Substitutions in a nanobody against the AdaA protein of Clostridium puniceum

The target is the bifunctional transcriptional activator/DNA repair enzyme AdaA from Clostridium puniceum, of which the sequence used here may be a single domain.

Target sequence: MLNDFCIKKNTTTELKNERNLERLKIITDYIDENYKDNISLDEIATNYQFSKEYLATIFKKYMGITVGTYLKNIRLTSAYRDLMNSNYSINQLAFDNGFPNIKSFINSFKEHYGETPYKYKKNFENNLY

Starting nanobody, the binder: QVKLEESGGGLVQAGRSLRLSCAASEHLDSLNVMGWFRQAPGKERESVAVIWLRDGSTSYADSVKGRFTISRDNAKKTLYLQMNSLKPEDTAVYYCAARRSGPRSRVSWGQGTQVTVSS

Structure prediction before any mutation:
């Protein structure tokens, strides 16, 4: 005769965590689908009936970084991928990945990867042999 | 792929004004971001002005702030660049650029229009 497993009942803390993780997924899914665009936390808050302050708070709590830093990191990762897989100019990389100007892109890229995108592109081209 | 066609370039004296136009093949509301870029001989193409079409926010290169204005006319499917107080350093081919929403979208470029500023 097979024994049944009892499902552990949810606590109030477990239910709150589940709701917060669902809300976090909404934010990260929105960013993942729209990172090339000018993202507005106000728009997310309005569309999903959350306060902007609440979204910022749960995001920082569970991700350990701000929404703005997460967005920048996604844009930089996408720009790095494009650099490795295309002949795009540095200006095209910045614009195609949601950076409105090249200075901001260069500074953010260097901060994140340790070198300018120009130096990375030069090194990548030299290593194609 | 959206098609873009620039016009309004030409030869102009320093201190004068020009307005560039960029006609799009579709309504601007189907696009997410548009901009003007320029490329001088022997230099890389640089961003001049960008407009985010959903909220109307703009960004300008430092070299053109206060002199250039990006704008649009949705009824005419046209993006504009008003260039005032032109300088010889503004001499370049000017390109219109547009991108749709989404992570798979890519920038579409126009063919460019020459602007030459004589001293």
């Amino acid at each position: 005769m097979l024994n049944d497993f009892c499902i552990k009942k949810n606590t109030t803390t477990e239910l709150k965590n589940e709701r917060n993780l669902e809300r976090l997924k909404i934010i990260t899914d929105y960013i993942d689908e729209n990172y090339k665009d000018n993202i507005s936390l106000d728009e997310i808050a309005t569309n999903y009936q959350f306060s902007k302050e609440y979204l910022a708070t749960i995001f920082k709590k569970y991700m350990g970084i701000t929404v703005g830093t997460y967005l920048k990191n996604i844009r930089l990762t996408s720009a790095y991928r494009d650099l490795m897989n295309s002949n795009y100019s540095i200006n095209q990389l910045a614009f195609d990945n949601g950076f409105p100007n090249i200075k901001s892109f260069i500074n953010s890229f260097k901060e994140h990867y340790g070198e300018t995108p120009y130096k990375y592109k030069k090194n990548f081209e030299n290593n194609l042999y | 792929q959206v098609k873009l066609e620039e016009s309004g370039g030409g030869l102009v004296q320093a201190g004068r004004s020009l307005r560039l136009s960029c006609a799009a093949s579709e309504h601007l509301d189907s696009l997410n971001v548009m901009g003007w870029f320029r490329q001088a001989p022997g230099k890389e193409r640089e961003s001049v002005a960008v407009i985010w079409l959903r909220d109307g926010s703009t960004s300008y290169a430092d070299s053109v702030k206060g002199r250039f204005t990006i704008s649009r006319d949705n009824a005419k499917k046209t993006l504009y660049l008003q260039m005032n107080s032109l300088k010889p350093e503004d001499t370049a081919v000017y390109y219109c650029a547009a991108r749709r929403s989404g992570p798979r979208s890519r920038v579409s470029w126009g063919q460019g229009t020459q602007v030459t500023v004589s001293s």

Residues are numbered sequentially along each chain, not by an antibody scheme. Every structure and every outcome below is computed, not measured: a structure prediction model judges the interface of each variant, the judgements are compared, and whether any of these designs really binds is unknown.

The variant R99Q, in the third binding loop (CDR3) of the nanobody, ranks far lower than the starting design, which remains the running best. In that design Arg99 forms a salt bridge with the target's Asp37, hydrogen-bonds to the backbone of Lys36 and packs against Lys36 and Asp96. With Gln99 the model settles on no placement it trusts, so there are no new contacts to compare. Gln is polar but uncharged, and the loss of a positive charge beside two acidic target residues probably explains much of the drop.

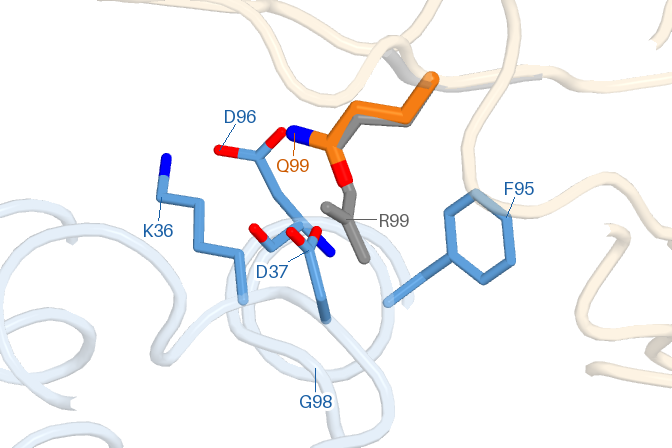
Close-up of R99Q laid onto the earlier design's pose, with the old side chain in gray, the new one in orange and target residues Lys36, Asp37, Phe95, Asp96 and Gly98 in blue. Here and below, any dashes link polar atoms that lie close in one sampled model; the text counts only contacts that most of the models share.

V50Y, in the second loop (CDR2), ranks higher than the starting design and becomes the running best. Both the old Val50 and the new Tyr50 pack against the target's Phe95. Nearby, the binder's Ser47 gains a side-chain hydrogen bond to Asn91 and packs against it, while Arg99 loses its salt bridge with Asp37 and Arg106 no longer packs on Tyr88. Tyr is larger than Val and carries both an aromatic ring and a hydroxyl, a mixture that may suit this part of the target better.

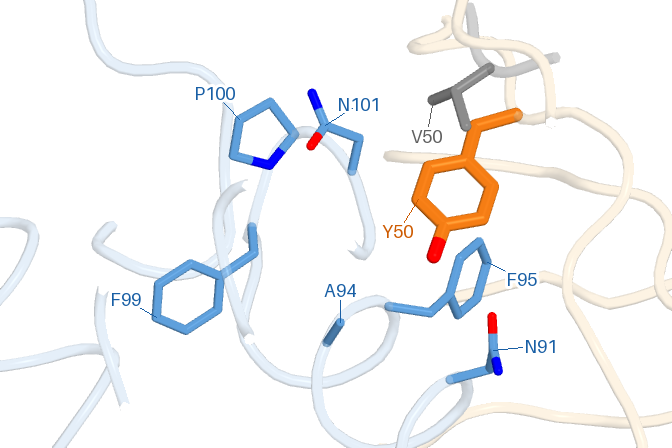
Close-up of V50Y with target residues Asn91, Ala94, Phe95, Phe99, Pro100 and Asn101.

At the same position, Y50F ranks far lower, and the running best keeps Tyr50. The swap removes only the hydroxyl and leaves the ring, yet the model no longer finds a pose it can stand behind. The polar group therefore seems to matter here, and an aromatic ring alone does not appear to be enough. The contacts do not show why, since the only one listed for Tyr50 is its packing on the target's Phe95.

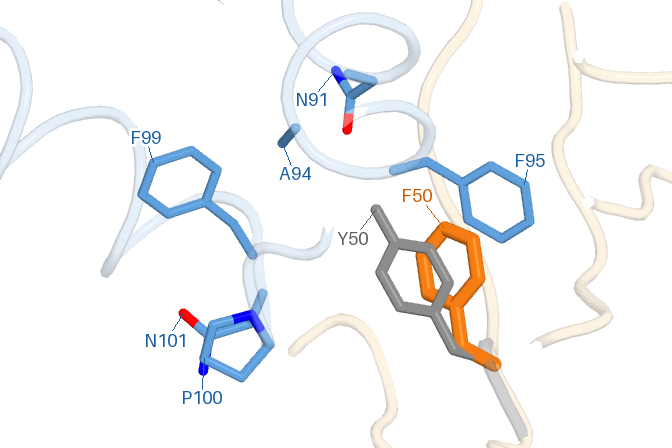
Close-up of Y50F laid onto the earlier design's pose, with target residues Asn91, Ala94, Phe95, Phe99, Pro100 and Asn101.

With G102Y, in CDR3, predicted affinity decreases sharply, and the running best is unchanged. Gly102 has no side chain and makes only slight contact with the target's Glu33, Lys36 and Asp37. Replacing it with Tyr puts a bulky aromatic group into this close space, and no reliable placement of the binder results. Crowding is the likely cause, though without a trusted pose it cannot be seen directly.

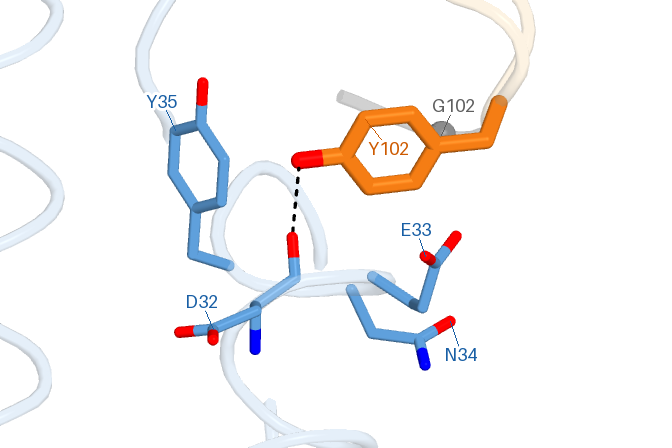
Close-up of G102Y with target residues Asp32, Glu33, Asn34 and Tyr35.

S57R, in CDR2, ranks level with the running best, so it is not carried forward. Ser57 hydrogen-bonds to the target's Asn38, and Arg57 does the same. Elsewhere the binder's Glu44 picks up a salt bridge with the target's Lys121, which brings no visible benefit. Both side chains are polar, which probably explains why a much longer, charged one is tolerated at this position.

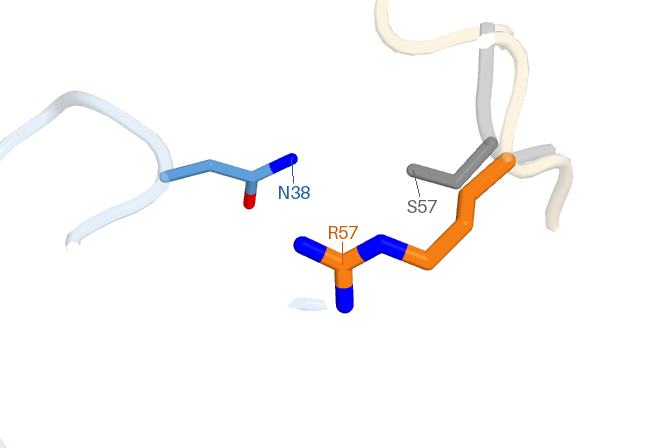
Close-up of S57R with the target's Asn38.

S105W, in CDR3, ranks far lower, and Ser105 stays. Here the contact at stake belongs to the binder's backbone, which hydrogen-bonds to the target's Lys36. That bond does not depend directly on the Ser side chain, but Trp is far larger, and the model loses confidence in the whole arrangement. The added bulk probably disturbs the close approach of the loop.

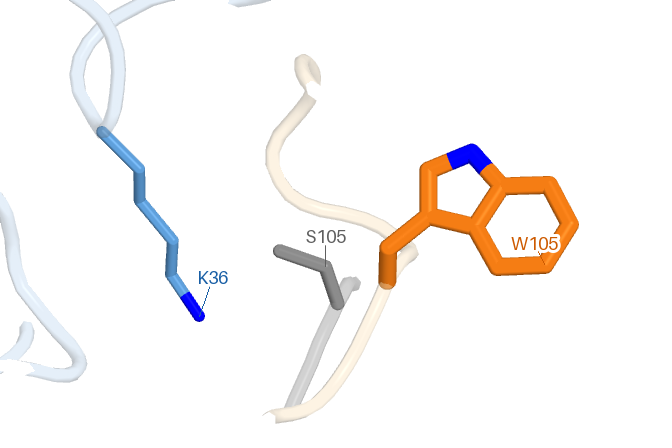
Close-up of S105W with the target's Lys36.

For S101L, also in CDR3, predicted affinity decreases, and the running best stands. Ser101 only grazes the target's Asp37, and Leu101 does no more. The contacts therefore say little about the loss. One plausible reading is that a greasy side chain is a poorer neighbor than a small polar one for a charged Asp.

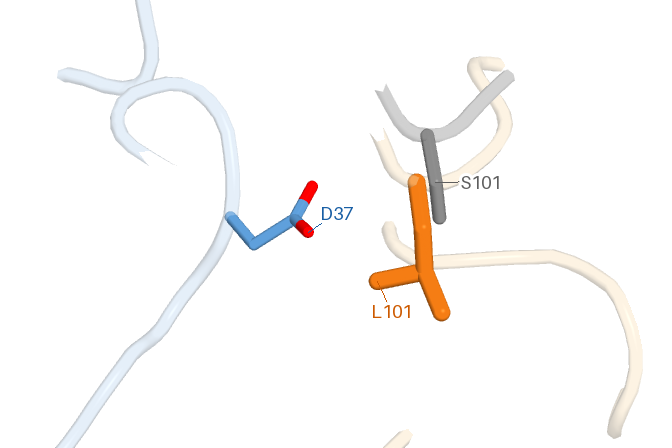
Close-up of S101L with the target's Asp37.

W52V, in CDR2, falls far below the running best, which keeps its Trp. Trp52 lies across the target's Asn38 and Gly98, giving the second loop a broad surface to rest on. With Val52 no dependable pose emerges. Val is nonpolar too, but much smaller and without an aromatic ring, so it probably cannot cover the same area.

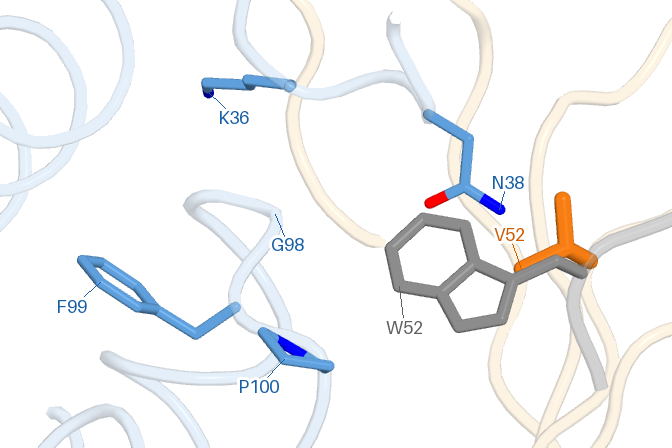
Close-up of W52V with target residues Lys36, Asn38, Gly98, Phe99 and Pro100.

G102K, a second swap at Gly102, ranks lower than the running best and is dropped. The slight contacts with the target's Glu33 and Asp37 disappear, and Lys102 touches only Lys36, and that lightly. Around it, Ser57 loses its hydrogen bond to Asn38, and Val107 gives up its backbone hydrogen bond to Asp96 for packing against the same residue. Arg106, for its part, no longer sits close to the like-charged Lys36. The new side chain places one positive charge near another, which is likely to be part of the cost.

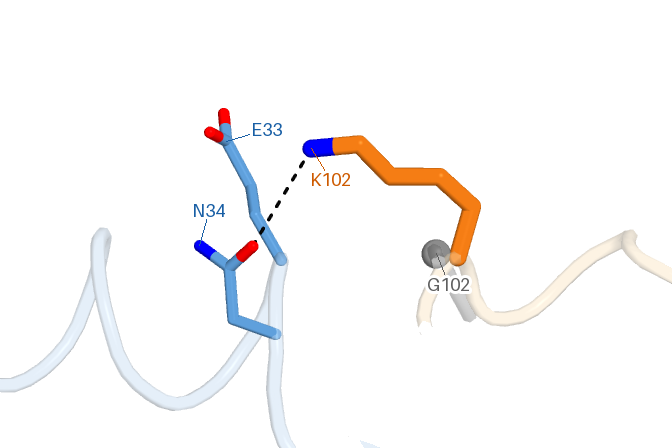
Close-up of G102K with target residues Glu33 and Asn34.

With R54Q, in CDR2, predicted affinity decreases, and Arg54 is retained. Arg54 forms a salt bridge with the target's Glu43, whereas Gln54 holds no steady contact with the target at all. Gln is shorter and has no charge to pair with the acidic Glu, and this is the simplest explanation for the drop.

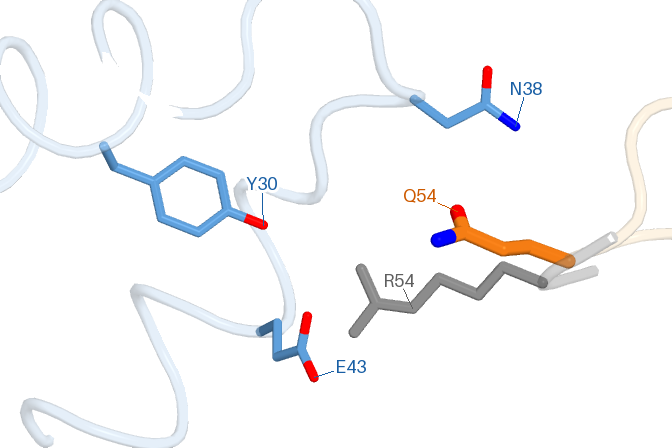
Close-up of R54Q with target residues Tyr30, Asn38 and Glu43.

V107T, near the end of CDR3, ranks higher and becomes the running best, now alongside Tyr50. Val107 packs on the target's Gln92 and Phe95, and its backbone hydrogen-bonds to Asp96. Thr107 keeps the packing on Phe95 and the backbone bond, gives up the contact with Gln92, and adds a side-chain hydrogen bond to Asp96. The two side chains are similar in size, so the gain probably comes from the hydroxyl, which offers a polar partner to an acidic residue.

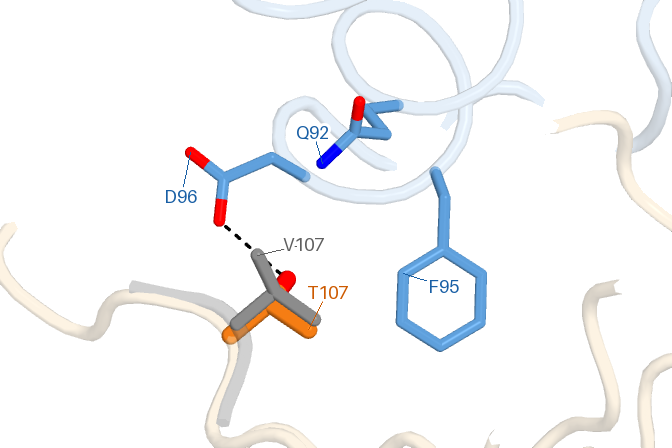
Close-up of V107T with target residues Gln92, Phe95 and Asp96.

P103A, in CDR3, increases predicted affinity again, and the running best now carries Tyr50, Ala103 and Thr107. Pro103 packs on the target's Glu33 and Tyr35, and its backbone hydrogen-bonds to Lys36. Ala103 keeps all of this and adds a backbone-to-backbone hydrogen bond with Glu33. Next to it, the backbone of Gly102 gains a hydrogen bond to Asp37. In exchange, Arg99 loses a hydrogen bond to the backbone of Asp96, and Thr107 loses its backbone bond to that residue, though not its side-chain bond. The smaller Ala still covers the same residues, and the extra backbone bonding probably outweighs what is lost.

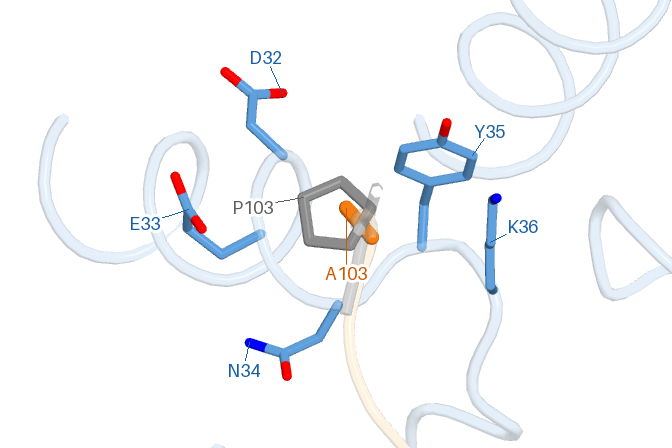
Close-up of P103A with target residues Asp32, Glu33, Asn34, Tyr35 and Lys36.

R99Y returns to Arg99 and ranks far lower, leaving the running best as it was. In this background Arg99 hydrogen-bonds to the backbone of the target's Lys36 and Phe95 and packs on Lys36 and Asp96. Tyr99 yields no pose the model trusts. Tyr can pack and hydrogen-bond, but it lacks the positive charge, which again looks important so close to Asp96.

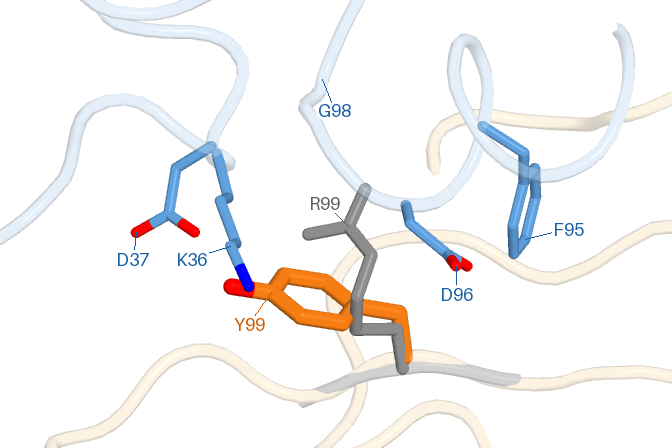
Close-up of R99Y laid onto the earlier design's pose, with target residues Lys36, Asp37, Phe95, Asp96 and Gly98.

R99T, at the same position, also ranks lower, and Arg99 remains. This time a pose is found, but Thr99 merely packs on the target's Phe95, and the hydrogen bonds of Arg99 are gone. The surroundings shift as well. Asn32 exchanges its bond to Asp37 for one to the backbone of Lys36, Ser59 loses its bond to the backbone of Pro100, and the backbone of Ala103 lets go of Lys36. Arg106 gains a salt bridge with Asp82 but comes close to the like-charged Lys36. Thr is small and neutral, and probably cannot replace the reach and charge of Arg.

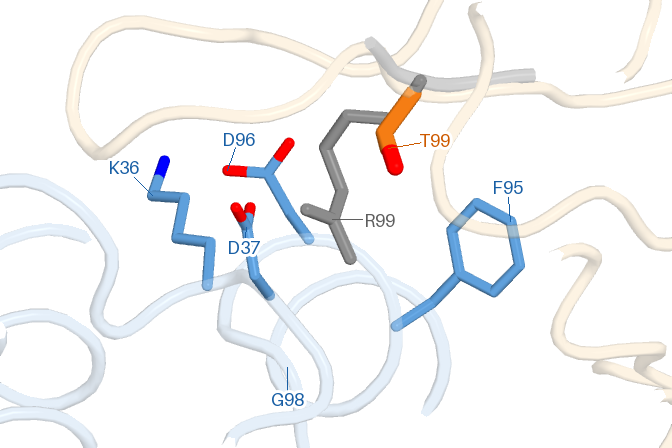
Close-up of R99T with target residues Lys36, Asp37, Phe95, Asp96 and Gly98.

G102H, another swap at Gly102, ranks lower, and the Gly is kept. Gly102 contributes a backbone hydrogen bond to the target's Asp37. His102 loses it, but hydrogen-bonds to Glu33 and packs on it, while Arg54 gains a salt bridge with Asp37 and Ser101 packs on that residue. Arg106 also moves close to the like-charged Lys36. On contacts alone this looks like a fair exchange, so they do not clearly explain the decrease; the added bulk may be a burden here.

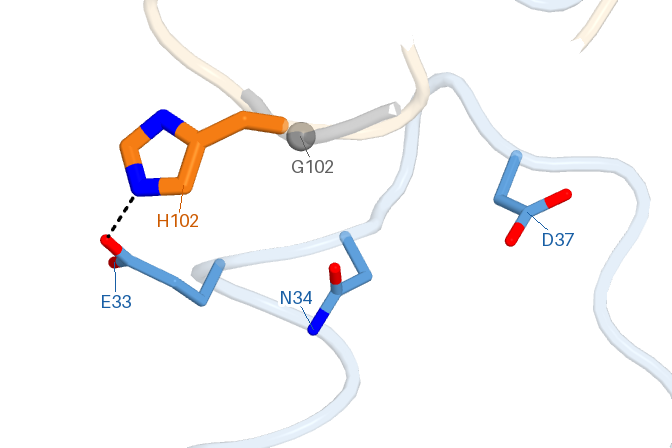
Close-up of G102H with target residues Glu33, Asn34 and Asp37.

The overall best is therefore the starting nanobody with V50Y + P103A + V107T, which ranks far higher than the start, with a predicted interface of moderate confidence.

Final design: QVKLEESGGGLVQAGRSLRLSCAASEHLDSLNVMGWFRQAPGKERESVAYIWLRDGSTSYADSVKGRFTISRDNAKKTLYLQMNSLKPEDTAVYYCAARRSGARSRTSWGQGTQVTVSS

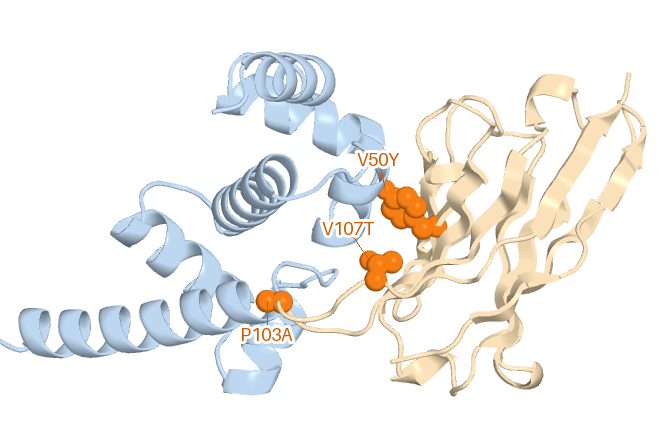
The whole final complex, with the target in pale blue, the binder in pale orange and the side chains that differ from the start as orange spheres.

Taken together, the predictions favor a binder that meets this target with a few well-placed anchors. Position 99 wants Arg, near Lys36, Asp37 and Asp96; Gln, Tyr and Thr, all uncharged, rank lower there. Position 54 also favors a positive charge, to pair with Glu43. Position 52 wants a broad aromatic side chain over Asn38 and Gly98, and position 50 wants Tyr against Phe95, with its hydroxyl as well as its ring. At position 107, Thr serves better than Val, packing on Phe95 while bonding to Asp96.

The stretch of CDR3 facing Glu33, Lys36 and Asp37 works largely through its backbone and favors small residues: Gly at 102, Ala at 103 and Ser at 105. Large side chains are best avoided at 102 and 105, and Leu at 101 is also disfavored, for less certain reasons. Position 57 is more forgiving, since Ser and Arg both reach Asn38 and rank alike.